The target is a DUF397 domain-containing protein from an unclassified Arthrobacter.

Target sequence: MIPKTVSELQYQIAQTRISPASYSIGEFGDDRSCIVQAPDGDWETFNGERGKKLDLRRWDDEGDACVFFVGTLWAQTMQLLHKDNL

Starting nanobody, numbered sequentially: QVQLVESGGGSVQAGGSLRLSCAASGSTFSILSMGWFRQAPGKEREGVAALHVLAGITYYANSVKGRFTVSLDNAKNTVYLQMNSLKPEDTALYYCAAGLIVRDADGDKSLNPYWGQGTQVTVSA

The predicted pose of the binder on its target:
């Protein structure tokens, strides 16, 4: 099922073995992949580092941001964790 | 039904090269991400290389950086792993894995993981 909202995204990720320390949904987190909503209503995906947003991308559609974010976690997980976790 | 099929494995002497292929076929799908994993006897499966297709970003394990290259041929729905300067330590069963967006019978899209059967790579000293 494709998550179309961050609530659906969080629910689906919670069903996996992906470490919660590797991502942050809804708020900034250092040393992890983040997906947050900006004050103007757009969505942002980025890697947090020392309070800064690296590789920042903006999305006007929540679903597009969610799909991109899942792709990031899957690629990172394939490098570090067993596939069955996601 | 979607299938991932690896090929290109085999035996080679240290310093040699191999190119693994992973072809995705079946129902209508889009590739979100793909990766290569390997498992040697008595060891845990480890990630080797991965590609985020939408971002065009690649990831590599430190042990293979500079020697292995992952790439995608969109026209053939095929991902490759070019392995150069092979070492005996690279001996393992290599798996292709993919996150695919698949359209079901009701027209709804789903995101599911798929794994290939594995292809053996053996590197002799």
């Amino acid at each position: 099922m494709i998550p179309k909202t961050v609530s659906e995204l969080q629910y689906q990720i919670a069903q996996t073995r992906i470490s919660p320390a590797s991502y942050s949904i809804g708020e900034f987190g250092d040393d992890r992949s983040c997906i947050v909503q900006a004050p103007d209503g757009d969505w942002e995906t980025f890697n947090g580092e020392r309070g800064k947003k690296l590789d920042l991308r903006r999305w006007d559609d929540e679903g597009d941001a969610c799909v991109f974010f899942v792709g990031t976690l899957w690629a990172q997980t394939m490098q570090l964790l067993h596939k069955d976790n996601l | 039904q979607v299938q991932l099929v690896e090929s290109g494995g085999g035996s080679v002497q240290a310093g040699g090269s191999l190119r693994l292929s992973c072809a995705a076929s079946g129902s209508t799908f889009s590739i979100l991400s793909m990766g290569w994993f390997r498992q040697a006897p008595g060891k845990e499966r480890e990630g080797v290389a991965a590609l985020h297709v939408l971002a065009g970003i690649t990831y590599y394990a430190n042990s293979v950086k500079g020697r292995f290259t992952v790439s995608l041929d969109n026209a053939k729905n095929t991902v490759y792993l070019q392995m150069n300067s092979l070492k005996p330590e690279d001996t393992a069963l290599y798996y292709c894995a993919a996150g695919l967006i698949v359209r079901d019978a009701d027209g709804d899209k789903s995101l599911n993981p798929y794994w290939g059967q594995g292809t053996q790579v053996t590197v002799s000293a």

Every structure and binding outcome here comes from computation, not from experiment.

## Step 1: Positions 33 and 34

Q: The starting nanobody is the first template, meaning the best design so far. What does S33A+M34A do in its CDR1?

A: The pair ranks better and becomes the template. Ser33 touched only the target's Trp74; in a shifted pose, Ala33 also reaches Ala75 and Met78, a nonpolar patch that plausibly suits a methyl group. Ala34 grazes target Met78, whereas Met34 had no lasting contact.

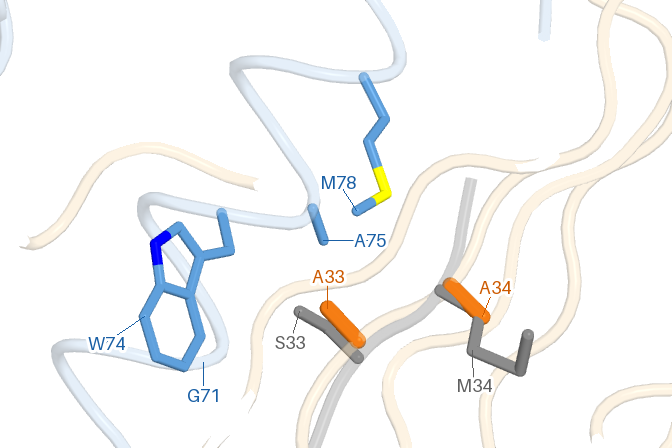
S33A+M34A near Trp74, Ala75 and Met78, with old side chains gray, new ones orange and target residues blue. Here and below, any dashes link polar atoms that lie close in one sampled model; the description keeps to bonds found in a majority of the models.

## Step 2: Positions 54 and 111

Q: How does L54I+L111G, spanning CDR2 and CDR3, fare?

A: Predicted binding is weaker. Ile54 keeps leucine's contacts with target Val67 and Phe68. Leu111 lay against target Gln12, Ile13 and Thr16, its backbone hydrogen-bonded to Trp74, but Gly111 only skims Thr16 and Trp74 as the binder moves. That loss is the likelier cause.

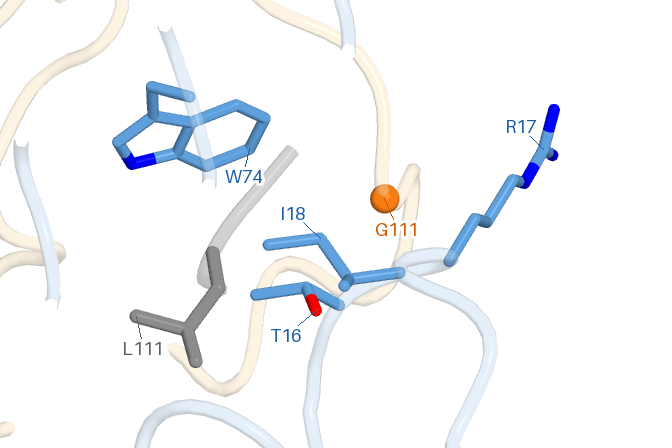
L111G near target Thr16 and Trp74, with the old binder overlaid on the new pose.

## Step 3: Position 57

Q: What comes of I57K in CDR2?

A: This swap is predicted to boost binding and joins the template. Ile57 had no stable partner, whereas the long, positively charged lysine forms a salt bridge with Asp55 in a target loop.

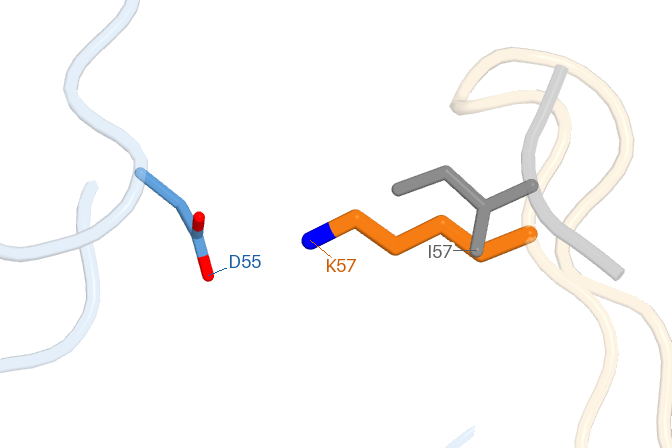
I57K beside target Asp55.

## Step 4: Position 113

Q: Does P113N in CDR3 make a difference?

A: It ranks about level, so the template stays. Pro113 brushed target Trp74 and Met78; Asn113 hydrogen-bonds to Trp74. The binder also resettles, and its Leu32 leaves Trp74 for Gly71, so gains and losses may cancel.

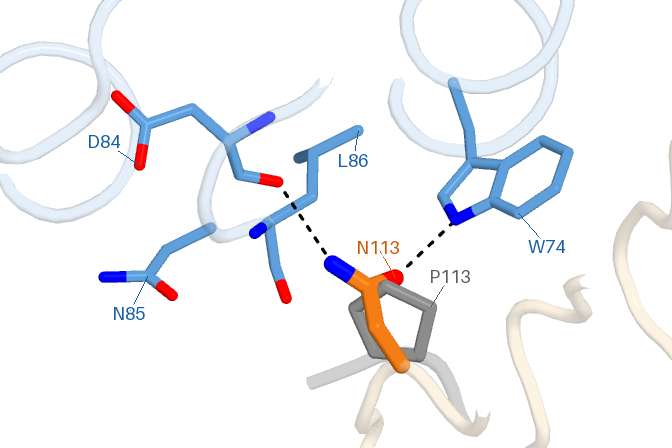
P113N near target Trp74 and Leu86, with the old binder overlaid on the new pose.

## Step 5: Positions 33 and 59

Q: What happens with A33G+Y59F, in CDR1 and CDR2?

A: The variant ranks far worse. In the template, Ala33 meets target Trp74 and Ala75, and Tyr59 meets Gln79. Removing the methyl, the hydroxyl or both could be responsible, but the variant cannot be placed reliably enough to tell.

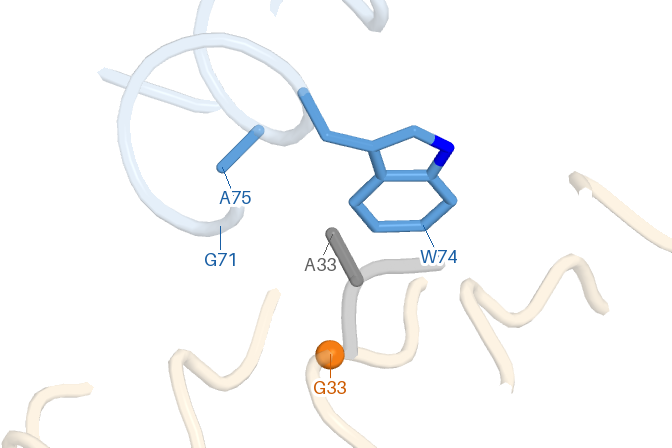
A33G with target Gly71, Trp74 and Ala75.

## Step 6: Positions 99 and 113

Q: How does CDR3 respond to G99D+P113R?

A: Predicted affinity decreases sharply. Both original residues grazed target Trp74 and Met78. In the altered pose, Asp99 only skims Trp74, while Arg113 lies against Trp74 and Leu80. Charges may be costly on this nonpolar surface, though neither swap is tested alone.

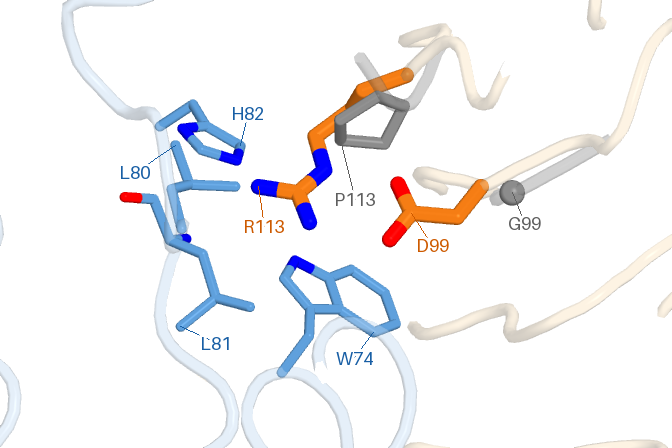
G99D+P113R near target Trp74 and Leu80, with the old binder overlaid on the new pose.

## Step 7: Positions 54 and 109

Q: Where does L54N+K109H, in CDR2 and CDR3, land?

A: It scores far below the template. Asn54 retains target Phe68 but loses Val67. His109, like the lysine, hardly reaches target Gln12, and it also brushes Met1. Such small changes do not readily explain the drop.

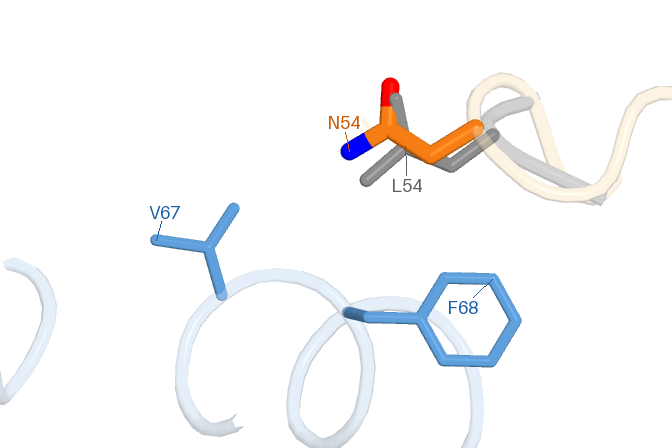
L54N beside target Val67 and Phe68.

## Step 8: Positions 32 and 111

Q: What follows from L32K+L111I, in CDR1 and CDR3?

A: Predicted binding is much weaker. The template's Leu32 rests on target Trp74, and its Leu111 on Gln12 and Ile13. Added charge at 32 or altered branching at 111 might spoil that fit, but no trustworthy pose emerges.

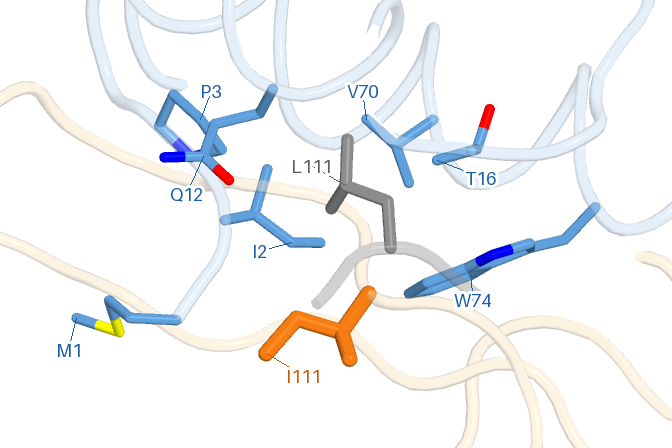
L111I near target Gln12, Val70 and Trp74, with the variant overlaid on the earlier pose.

## Step 9: Position 34

Q: What if A34M restores the original CDR1 methionine?

A: The reversal ranks far worse, suggesting that Ala34 contributed to step 1. Either residue only grazes target Met78, and the variant even gains contacts elsewhere. The effect may be indirect, through the nanobody's own packing.

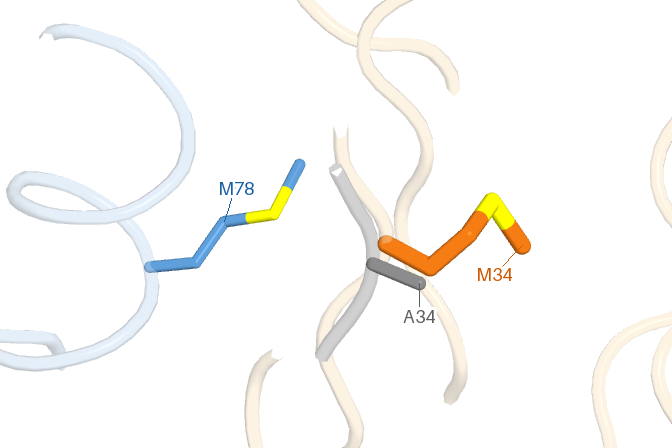
A34M near target Met78.

## Step 10: Positions 32 and 59

Q: How about L32G+Y59H, in CDR1 and CDR2?

A: Together they are predicted to diminish binding greatly. Glycine removes the side chain that met target Trp74, and histidine puts a smaller ring where tyrosine met Gln79. With the new pose uncertain, either could be to blame.

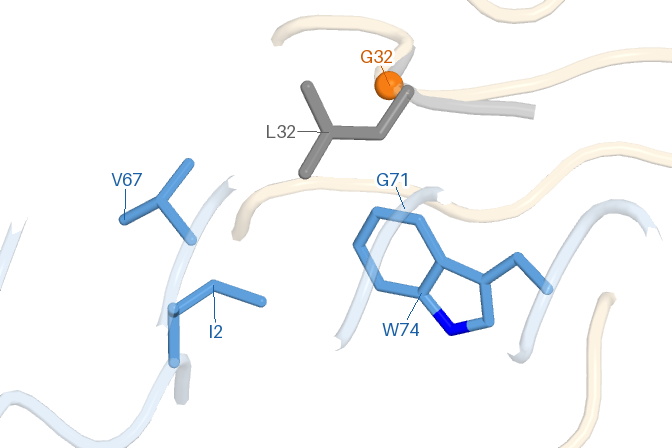
L32G with target Val67, Gly71 and Trp74.

## Step 11: Position 57

Q: What does K57T do in CDR2?

A: Predicted affinity decreases. Short, neutral threonine loses the salt bridge to target Asp55 and finds no lasting replacement. Isoleucine also lacked a partner, so lysine's charge and reach probably account for its advantage.

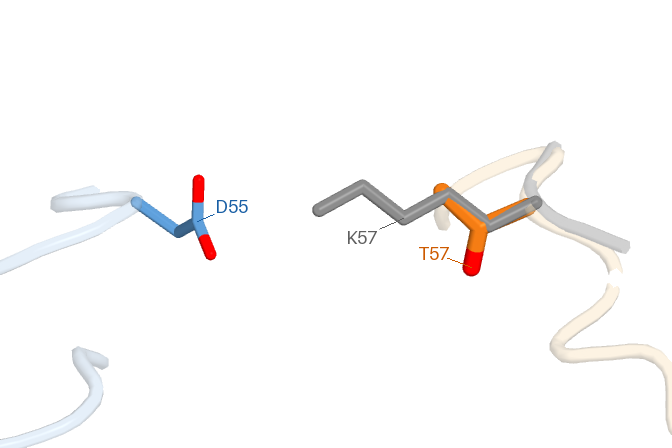
K57T beside target Asp55.

## Step 12: Position 50

Q: How does A50W in CDR2 compare?

A: It scores well below the template. Ala50 touched target Met78; tryptophan adds Trp74 and Ala75, while the binder's Ala33 loses Ala75. The bulky ring may crowd a close fit despite touching more of the target.

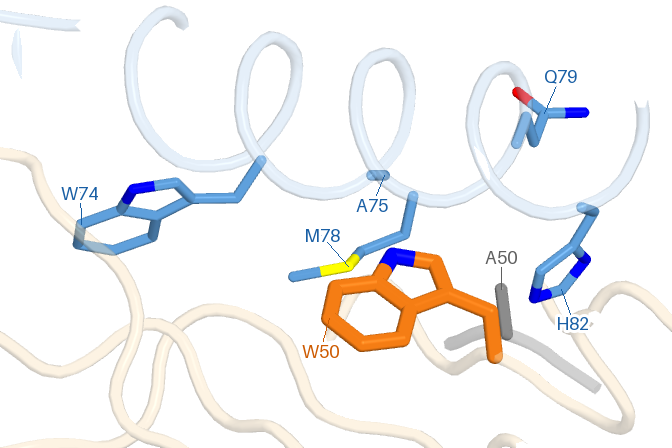
A50W with target Trp74, Ala75 and Met78.

## Step 13: Positions 51 and 108

Q: What is the effect of L51I+D108Y, in CDR2 and CDR3?

A: The pair ranks far worse. Ile51 skims target Ala75 just as leucine did. Asp108 shared a backbone-to-backbone hydrogen bond with target Met1, whereas Tyr108 has no persistent contact. A change in loop shape is one possible explanation.

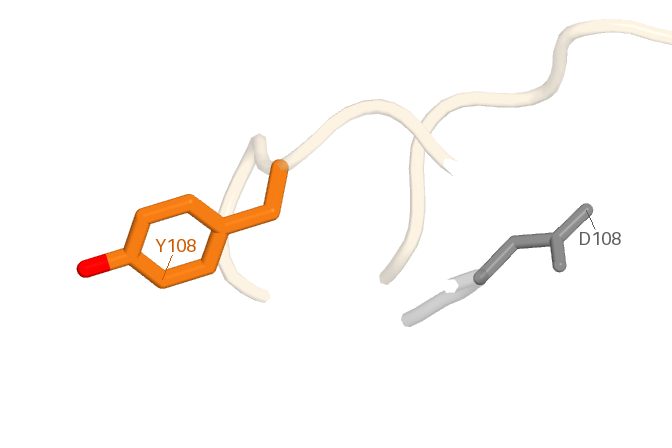
D108Y with the old binder overlaid on the new pose and no target residue near enough to draw.

## Step 14: Position 112

Q: How does N112A in CDR3 turn out?

A: Predicted binding is weaker. Asn112 leaned against target Thr16, while the shorter alanine only brushes Trp74. The polar amide seems to make a useful contact that a methyl cannot replace.

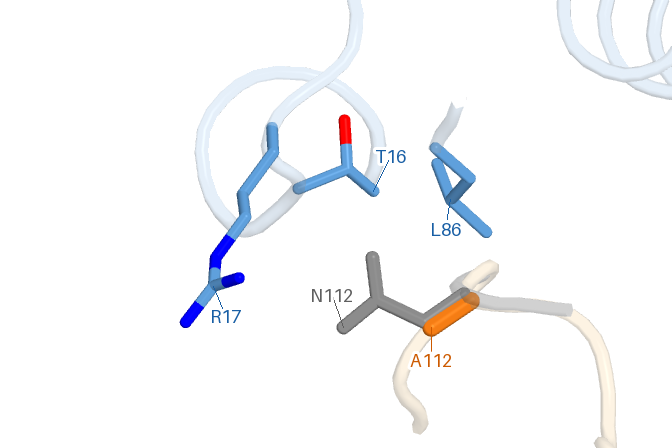
N112A near target Thr16, Arg17 and Leu86.

## Step 15: Positions 99 and 113

Q: What does G99L+P113N bring to CDR3?

A: Predicted affinity increases, and both swaps enter the template. Where glycine and proline grazed target Trp74 and Met78, Leu99 now nestles against Val70 and Trp74 in a shifted pose, and Asn113 hydrogen-bonds to Trp74 and touches Leu81. Since P113N alone was neutral, leucine's hydrophobic packing probably supplies the gain, perhaps with asparagine's help.

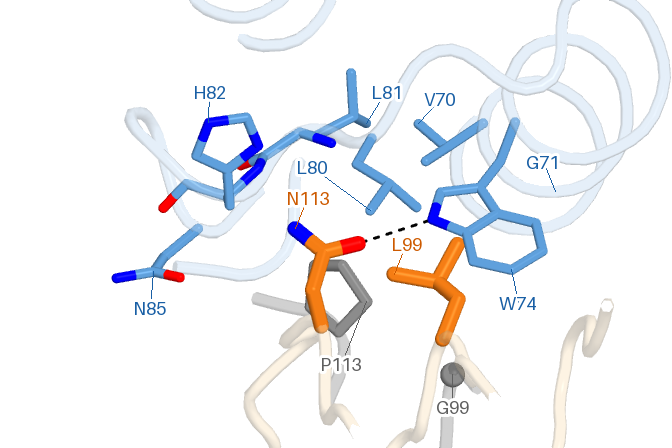
G99L+P113N near target Val70, Trp74 and Leu81, with the old binder overlaid on the new pose.

## Step 16: Positions 54 and 109

Q: What results from L54E+K109F, in CDR2 and CDR3?

A: Predicted binding is essentially unchanged, and the template stays. Glu54 keeps target Phe68 but loses Leu54's backbone hydrogen bond to Arg57. Phe109 rests against target Ile2, which lysine only brushed. The two effects may offset each other.

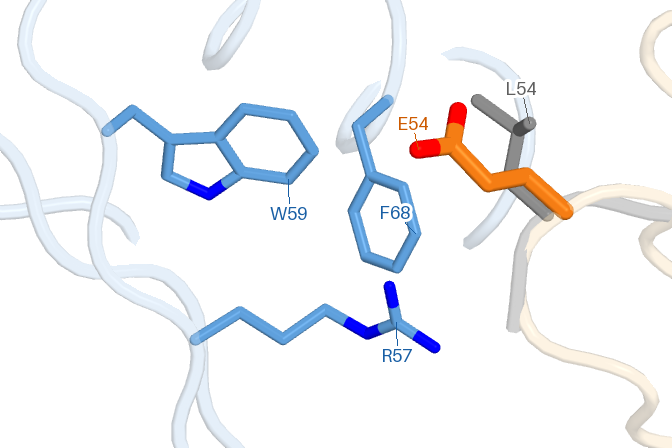
L54E near target Arg57 and Phe68.

## What the predictions favor

The best design carries S33A+M34A+I57K+G99L+P113N. It ranks far better than the start, and its interface is predicted with confidence.

Final sequence: QVQLVESGGGSVQAGGSLRLSCAASGSTFSILAAGWFRQAPGKEREGVAALHVLAGKTYYANSVKGRFTVSLDNAKNTVYLQMNSLKPEDTALYYCAALLIVRDADGDKSLNNYWGQGTQVTVSA

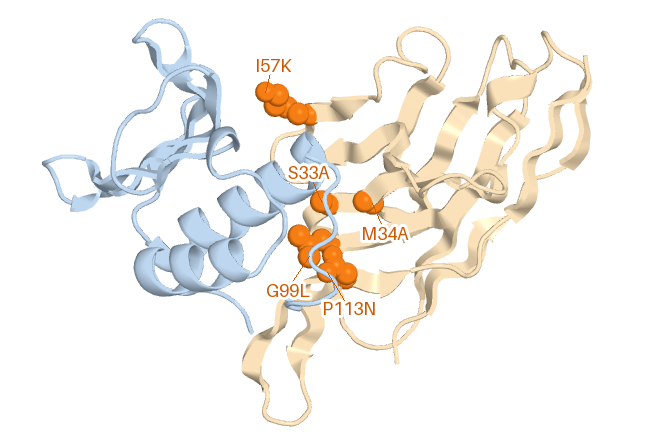
The final complex, with the target pale blue, the binder pale orange and side chains that differ from the start as orange spheres.

The predictions favor a close, largely nonpolar fit along the target's helical stretch from Val67 to Gln76, centered on Trp74 and extending to Met78. On the binder, that means small alanines at 33, 34 and 50, leucines at 32, 99 and 111, and Tyr59 against target Ala75 and Gln76. Among these, only 34 and 50 are tested singly.

Favored polar residues have specific partners: Lys57 pairs with target Asp55, His52 hydrogen-bonds to the backbone of Phe68 and Thr72, and Asn113 bonds to Trp74. Asn112 is preferred over alanine, while position 54 can accept glutamate, at least alongside Phe109.

Avoid bulk at 34 or 50 and losing the charge at 57. On the less certain evidence of paired swaps, also avoid glycine at 32, 33 or 111, tyrosine at 108, and charged side chains facing target Trp74.